Designing a nanobody against a PucR helix-turn-helix protein

The target is a PucR C-terminal helix-turn-helix domain-containing protein from an Actinomycetes bacterium. The site is a patch of helices and adjoining loops that mixes aromatic rings with polar and charged side chains.

Target sequence: MTDRPDELQRFYSETLEPLIAYDEQYETELVQTLETFLDRDGNVAQTAQRLYTHRHTVRYRLERVRELSGLDVGSSDGRERLSLGLKAMRVLGIAAPRGPATEAGAEAGRVPGGPQDRQR

The starting binder is a 115-residue nanobody: QVQLVESGGGLVQAGGSLRLSCAASGFSIIHYLIYWYRQAPGKEREWVAAISGDGGMIEYADSVKGRFTISRDNAKNTVYLQMNSLKPEDTAVYYCYVDSRRGYWGQGTQVTVSA

Residues are numbered sequentially along each chain, with no antibody numbering scheme. All the structures and binding changes here are a computational model's predictions, not experimental observations.

At the start, the nanobody's first two binding loops, CDR1 and CDR2, cover target His56, Thr57 and Tyr60, and CDR1 also reaches target Tyr26. The third loop, CDR3, meets target Thr53, Arg61 and the acidic stretch from Glu27 to Glu29. Each candidate is made from the running best, initially the starting design, and replaces it only if predicted to be better.

Candidate 1. Met57Ala shortens a CDR2 side chain that rests against target His56 and Tyr60. Judged against the running best, the variant's predicted hold on the target is looser. Alanine makes no lasting contact, the binder shifts, and binder Asp99 loses its hydrogen bond to target Thr53. Methionine's length probably helps seat the loop on the target's rings, and it stays.

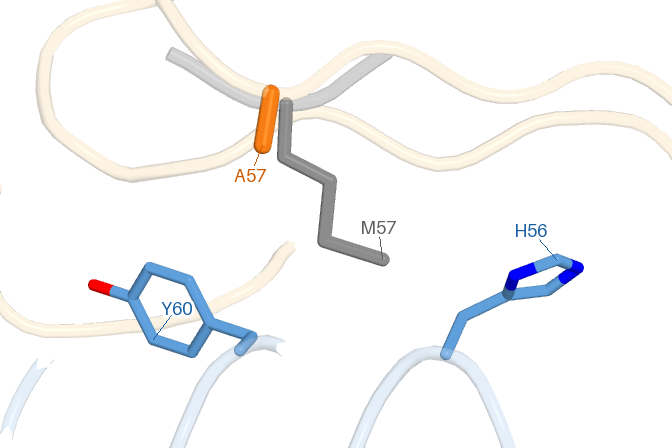
Met57Ala, with the old side chain in gray, the new one in orange, and target His56 and Tyr60 in blue. In every panel, a dashed line is a polar contact in that particular model; some don't hold up in repeat predictions, and the text doesn't count them.

Candidate 2. Ile30Trp puts a large ring at a CDR1 position that only grazes target Tyr60 and Arg64. The model reports essentially unaltered binding, so Ile30 remains. Tryptophan grazes the same residues, suggesting that this position is too peripheral to use the bulk. Elsewhere, some packing is gained while binder Arg101 loses its salt bridge to target Glu29.

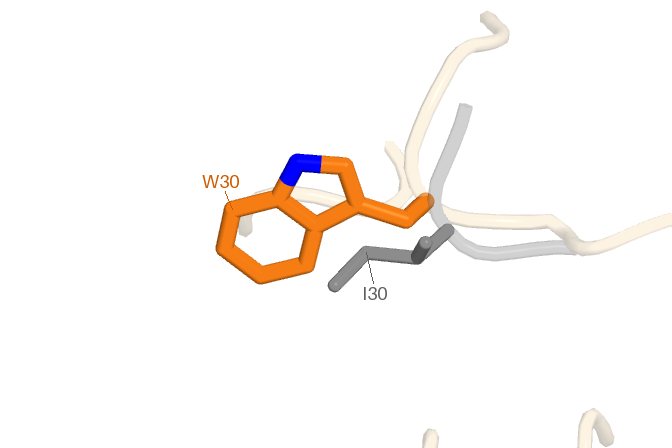
Ile30Trp, with no target residue near enough to be drawn.

Candidate 3. Tyr97Thr removes a ring at the base of CDR3 that brushes target Gly109, Arg110 and Val111. Predicted affinity is similar to that of the running best, and the substitution is not kept. Threonine has no stable contact, and the binder moves, costing its Leu33 and Tyr35 some interactions. The contacts do not explain why those losses matter so little.

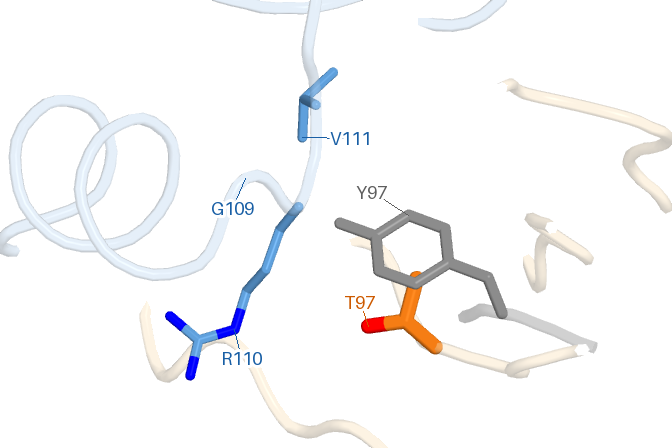
Tyr97Thr beside target Gly109, Arg110 and Val111.

Candidate 4. Tyr32Phe, Leu33Glu, Tyr35Gly and Ser52Arg arrive together. In CDR1, Tyr32 contacts target Tyr26 and Thr28, Leu33 lies against target His56, Thr57 and Tyr60, and Tyr35 meets target His54 and Thr57. In CDR2, Ser52 touches target Tyr60. Under these substitutions, computed affinity goes down, and the set is dropped. In a shifted pose, Glu33 hydrogen-bonds to target Thr57, and Arg52 pairs with target Glu67 but approaches the like-charged Arg64 there. Phe32 loses a hydrogen bond to the target backbone, and Gly35 loses contact altogether. Lost packing and awkwardly placed charges could both contribute.

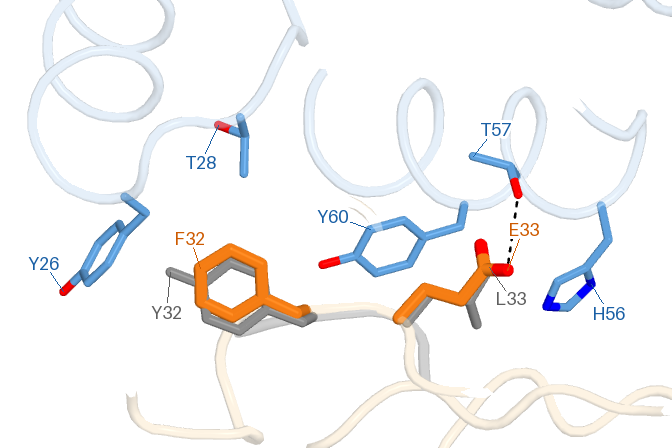
Leu33Glu and Tyr32Phe with target Tyr26, Thr28, His56, Thr57 and Tyr60.

Candidate 5. Tyr35Phe deletes the hydroxyl through which this CDR1 residue hydrogen-bonds to target Thr57, leaving the ring that meets target His54. The modelled hold is neither firmer nor looser than that of the running best, which keeps its tyrosine. Phenylalanine preserves the ring contact alone. The hydrogen bonds apparently add little, perhaps because they merely replace bonds to water.

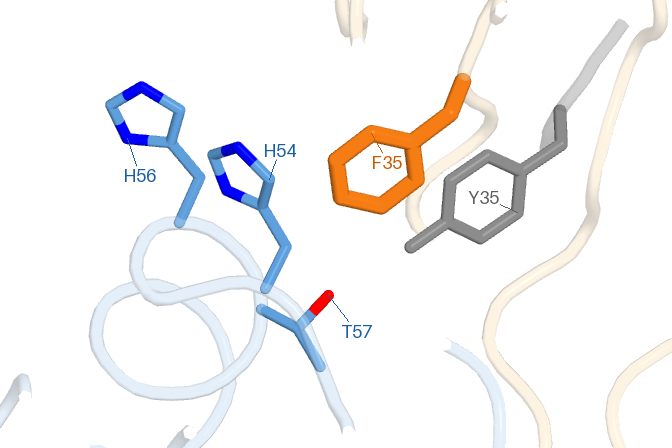
Tyr35Phe with target His54, His56 and Thr57.

Candidate 6. Asp99Lys reverses the charge of a CDR3 residue that hydrogen-bonds to target Thr53 and Thr57 and forms a salt bridge with target Arg61. The model predicts impaired binding, and lysine is discarded. It makes only glancing contact with target Leu51, Tyr52, Thr53 and Arg61. A positive charge is probably unwelcome so near an arginine.

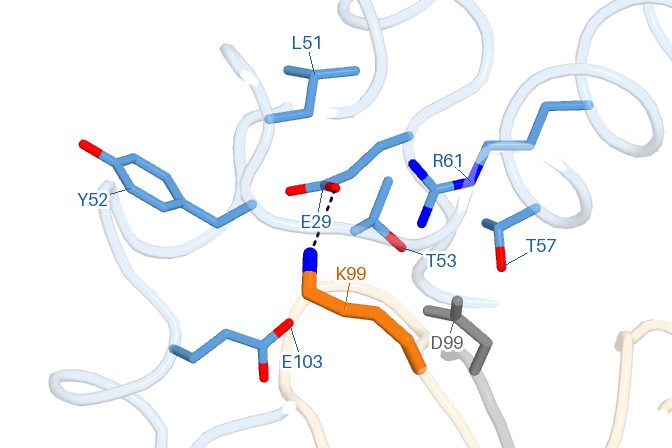
Asp99Lys among target residues including Leu51, Tyr52, Thr53, Thr57 and Arg61.

Candidate 7. Leu33Phe, Glu59Tyr, Tyr97Thr and Asp99His alter all three loops. Binder Leu33 sits against target His56, Thr57 and Tyr60, Glu59 touches target His56, Tyr97 skims the target near Val111, and Asp99 engages target Thr53, Thr57 and Arg61. Predicted affinity is far lower than for the running best, which stands. The model cannot place this variant reliably, so there are no new contacts to interpret. Tyr97Thr was tolerated alone, which points to the other substitutions or to the combination.

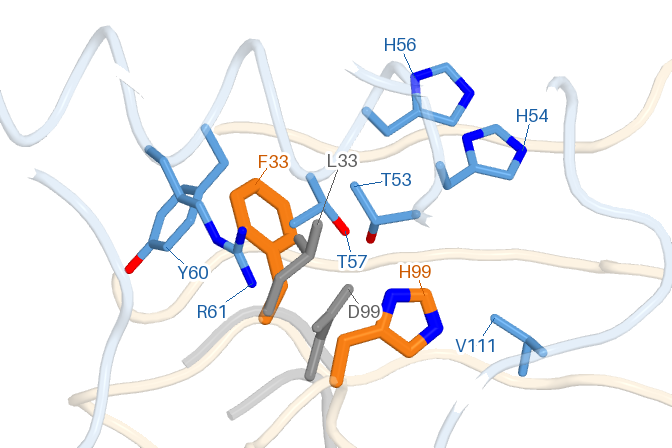
Asp99His and Leu33Phe, laid onto the earlier design's pose, near target Thr53, His56, Thr57, Tyr60 and Arg61.

Candidate 8. Asp99Thr puts a small, neutral, polar residue in place of the acid bonded to target Thr53, Thr57 and Arg61. Expected affinity holds steady, and the starting design remains the running best. Threonine only brushes those partners, while binder Glu59 gains a salt bridge with target Arg59. That gain may compensate, or aspartate's bonds may be worth less than they look.

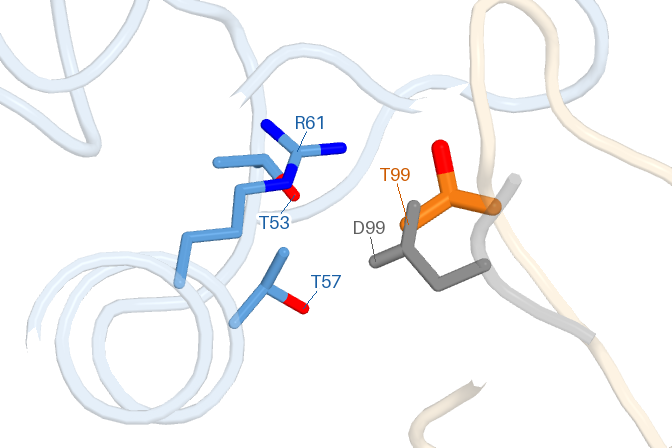
Asp99Thr with target Thr53, Thr57 and Arg61.

Candidate 9. Asp99Glu keeps the negative charge facing target Thr53, Thr57 and Arg61 but extends it by one carbon. Against the running best, the predicted hold is firmer, and Glu99 is carried forward. Glutamate retains only the hydrogen bond to target Thr53. The binder shifts, however, so that its Ser100 backbone bonds to target Arg61 and its Arg45 meets target Val111, while its Arg101 loses the salt bridge to target Glu29. The longer acid may allow a better overall seating.

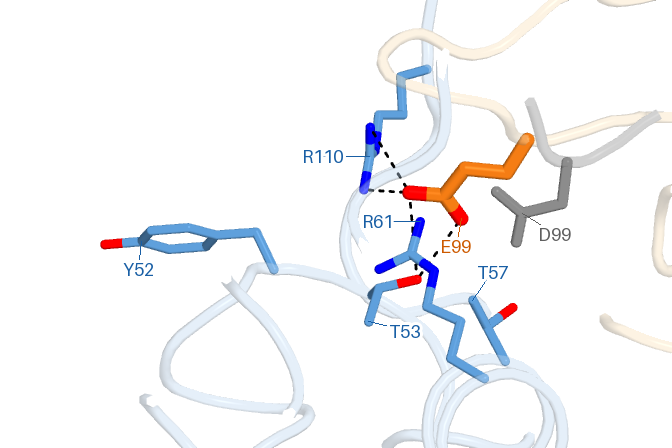
Asp99Glu with target Tyr52, Thr53, Thr57, Arg61 and Arg110.

Candidate 10. Gly103Arg adds a long, positive side chain at a CDR3 position with no persistent target contact. The model's verdict is improved binding, making this the running best. Arginine hydrogen-bonds to the backbone of target Tyr52. The pose adjusts again, restoring the salt bridge from binder Arg101 to target Glu29 and giving up some packing on target Val111. Arginine's reach plausibly gives the loop an extra anchor.

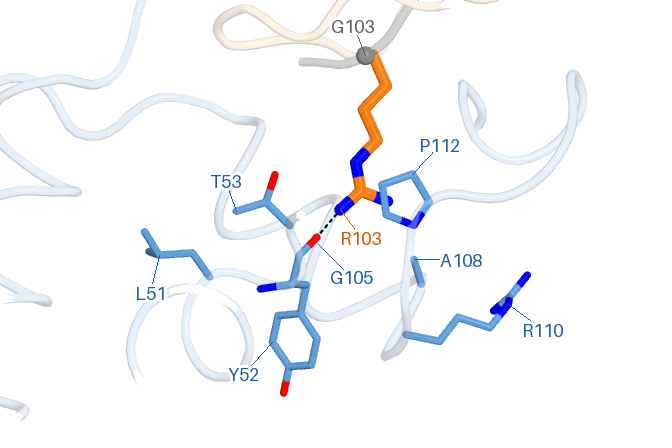
Gly103Arg, with the old binder laid onto the new pose, near target Leu51, Tyr52, Thr53, Gly105 and Ala108.

Candidate 11. His31Tyr changes a CDR1 residue that lies against target Tyr26 and hydrogen-bonds to it, while its backbone bonds to target Tyr22 and Tyr60. Computed affinity is similar to the running best's, so the candidate is set aside. Tyrosine keeps the packing and the backbone bond to target Tyr60 but drops the other bonds. Either ring seems adequate here.

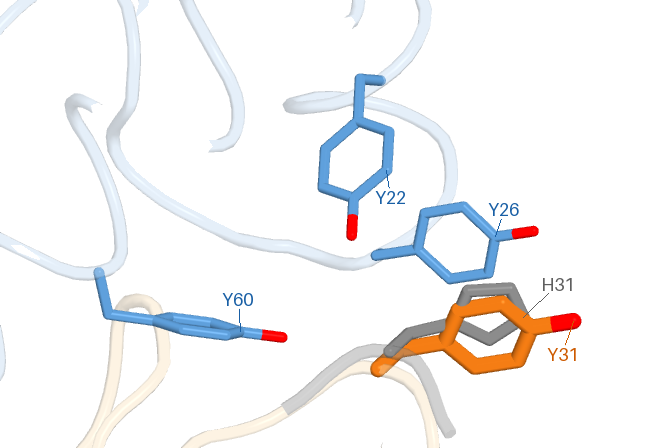
His31Tyr with target Tyr22, Tyr26 and Tyr60.

Candidate 12. His31Tyr returns alongside Ser52Ala, Gly56Ser and Ser100Arg. Binder His31 has the contacts just described, Ser52 touches target Tyr60, Gly56 in CDR2 has no regular partner, and Ser100 in CDR3 skims target Tyr26, Glu27 and Arg61. With this set, predicted affinity goes up, and all four join the running best. Arg100 forms a salt bridge with target Glu27, Ala52 stays against target Tyr60, Ser56 grazes target Tyr60 and Arg64, and Tyr31 behaves as before. The new charge pair is an appealing explanation, but no variant isolates it.

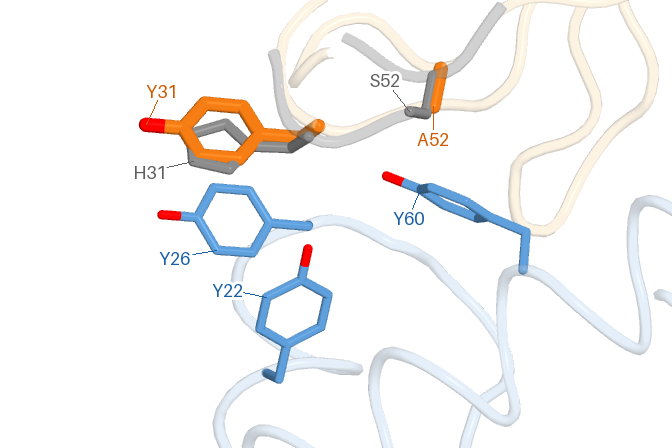
His31Tyr and Ser52Ala with target Tyr22, Tyr26 and Tyr60.

Candidate 13. Glu99Leu swaps a hydrophobic side chain for the acid, which by now has a salt bridge to target Arg61 as well as its hydrogen bond to target Thr53. The modelled hold is much looser than the running best's, so Glu99 stays. Leucine can make neither interaction, and neighbouring binder Arg100 loses its salt bridge to target Glu27. A nonpolar group probably leaves this polar patch unsatisfied.

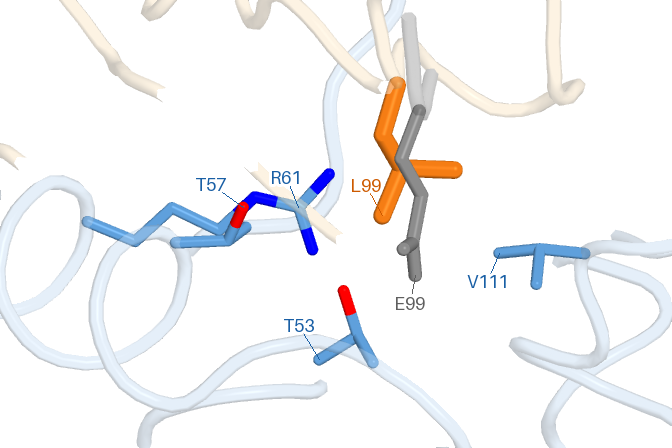
Glu99Leu with target Thr53, Thr57, Arg61 and Val111.

Candidate 14. Arg101Gln shortens and neutralizes a CDR3 residue that hydrogen-bonds to the target backbone at Asp23, Glu27 and Thr28 and pairs with target Glu29. The model indicates impaired binding, and arginine is retained. Glutamine keeps the bonds to target Glu27 and Thr28 but loses the one to Asp23, along with the salt bridge. This acidic stretch appears to reward arginine's charge and its broad, hydrogen-donating tip.

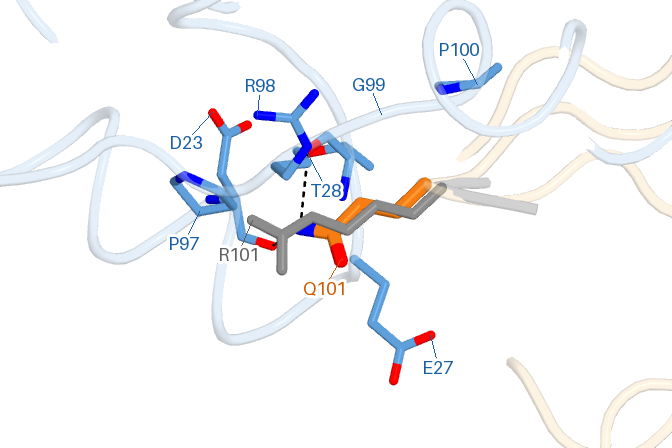
Arg101Gln with target Asp23, Glu27, Thr28 and Pro97 through Pro100.

Candidate 15. Tyr31Val, Tyr32Met, Met57Tyr and Arg103Tyr are combined. Binder Tyr31 contacts target Tyr26 and Tyr60, Tyr32 bonds to the backbone of target Tyr26, Met57 lies on target Arg59 and Tyr60, and Arg103 engages target Tyr52. Expected affinity is far lower than for the running best, and none is kept. Val31 and Met32 lose their predecessors' hydrogen bonds, while Tyr57 switches to target His56 and Tyr103 still bonds to the backbone of target Tyr52. A loosened CDR1 may be responsible, though the effects cannot be separated.

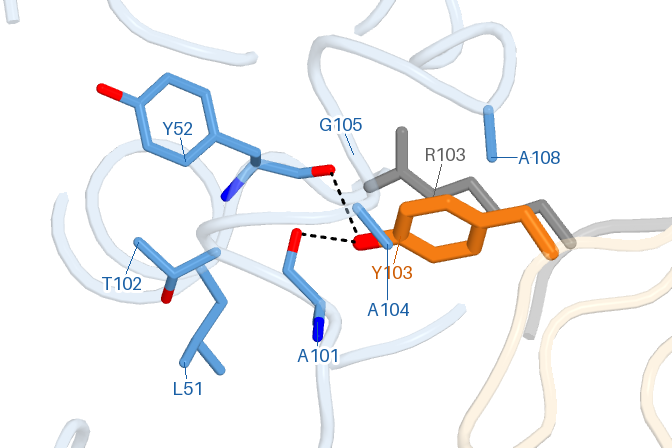
Arg103Tyr among target residues including Leu51, Tyr52, Gly105 and Ala108.

Candidate 16. Ala52Phe enlarges the small CDR2 side chain resting on target Tyr60. Predicted affinity goes down sharply, so alanine stays. Phenylalanine touches both Tyr60 and Arg64 of the target, so the contacts alone do not explain the drop. The likeliest reading is that a space suited to serine or alanine cannot take a ring without strain.

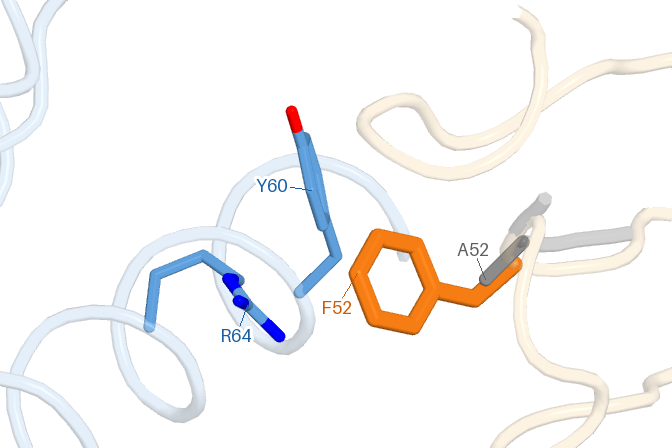
Ala52Phe with target Tyr60 and Arg64.

Candidate 17. Tyr31His, Ser56Gly, Glu99Asp and Arg103Gly restore four starting residues. Binder Tyr31 meets target Tyr26 and Tyr60, Ser56 is barely in contact, Glu99 bonds to target Thr53 and Arg61, and Arg103 holds target Tyr52. Compared with the running best, the computed hold is much looser, and the set is rejected. His31 and Asp99 keep their predecessors' partners, Gly56 has none, and Gly103 loses target Tyr52. The result fits the earlier single gains at binder positions 99 and 103, without showing each one's share.

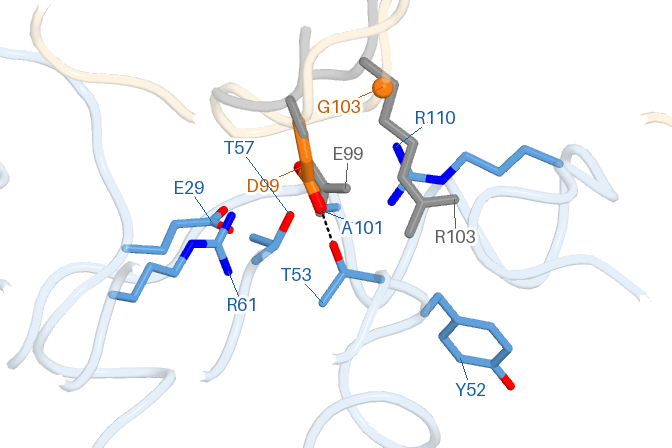
Glu99Asp and Arg103Gly among target residues including Tyr52, Thr53, Thr57, Arg61 and Arg110.

Candidate 18. Ile30Val trims a carbon from a CDR1 residue that only brushes target Tyr60. The model returns effectively unaltered binding, and the running best stands. Valine makes the same faint contact. As with tryptophan earlier, size seems to matter little at this edge.

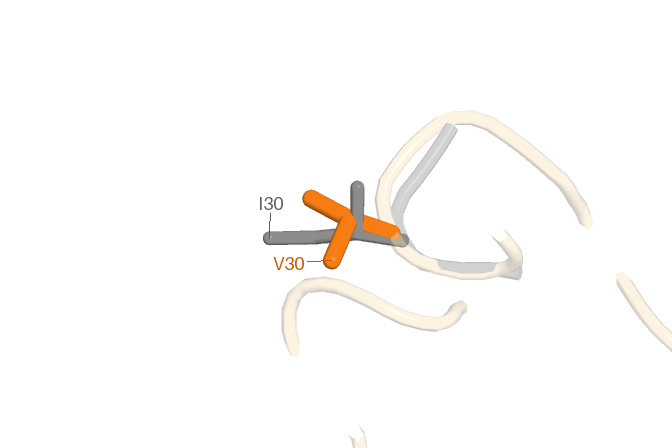
Ile30Val, with no target residue close enough to appear.

The overall best is candidate 12, which carries His31Tyr, Ser52Ala, Gly56Ser, Asp99Glu, Ser100Arg and Gly103Arg. It is predicted to bind far better than the starting design, and its interface is modelled with confidence.

Final sequence: QVQLVESGGGLVQAGGSLRLSCAASGFSIIYYLIYWYRQAPGKEREWVAAIAGDGSMIEYADSVKGRFTISRDNAKNTVYLQMNSLKPEDTAVYYCYVERRRRYWGQGTQVTVSA

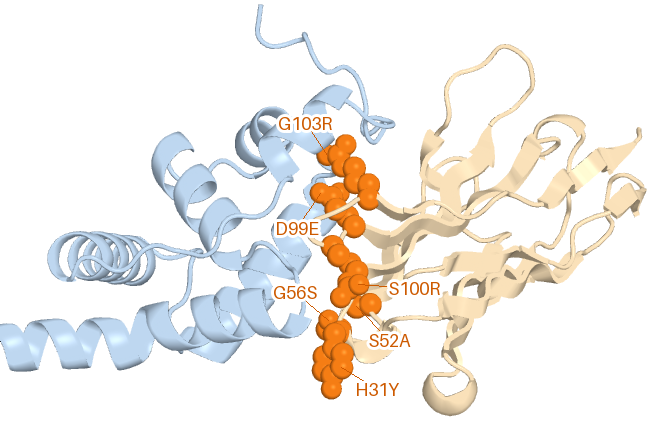
The final complex, with the target in pale blue, the binder in pale orange and the side chains that differ from the start as orange spheres.

What does this target want from a binder? The predictions chiefly favor a CDR3 whose charges and reach match the surface. At binder position 99, facing target Thr53 and Arg61, they favor glutamate over aspartate or threonine, and they disfavor lysine and leucine. They favor arginine at 101, against the target's acidic loop, and at 103, where it reaches the backbone of target Tyr52. Arginine at 100 complements target Glu27, though its support comes only from a combined change.

In the other loops, the favored design covers target His56 and Tyr60 with binder Leu33 and Met57, and sets the rings of binder Tyr31 and Tyr35 against target Tyr26 and His54. Of these, only Met57 proves preferable in a single substitution. Histidine serves at 31 and phenylalanine at 35, and Leu33 is never varied alone. Binder positions 30 and 97 tolerate the single changes tried. The predictions favor keeping position 52 small, and they argue against putting a bulky ring there or cutting position 57 back to alanine.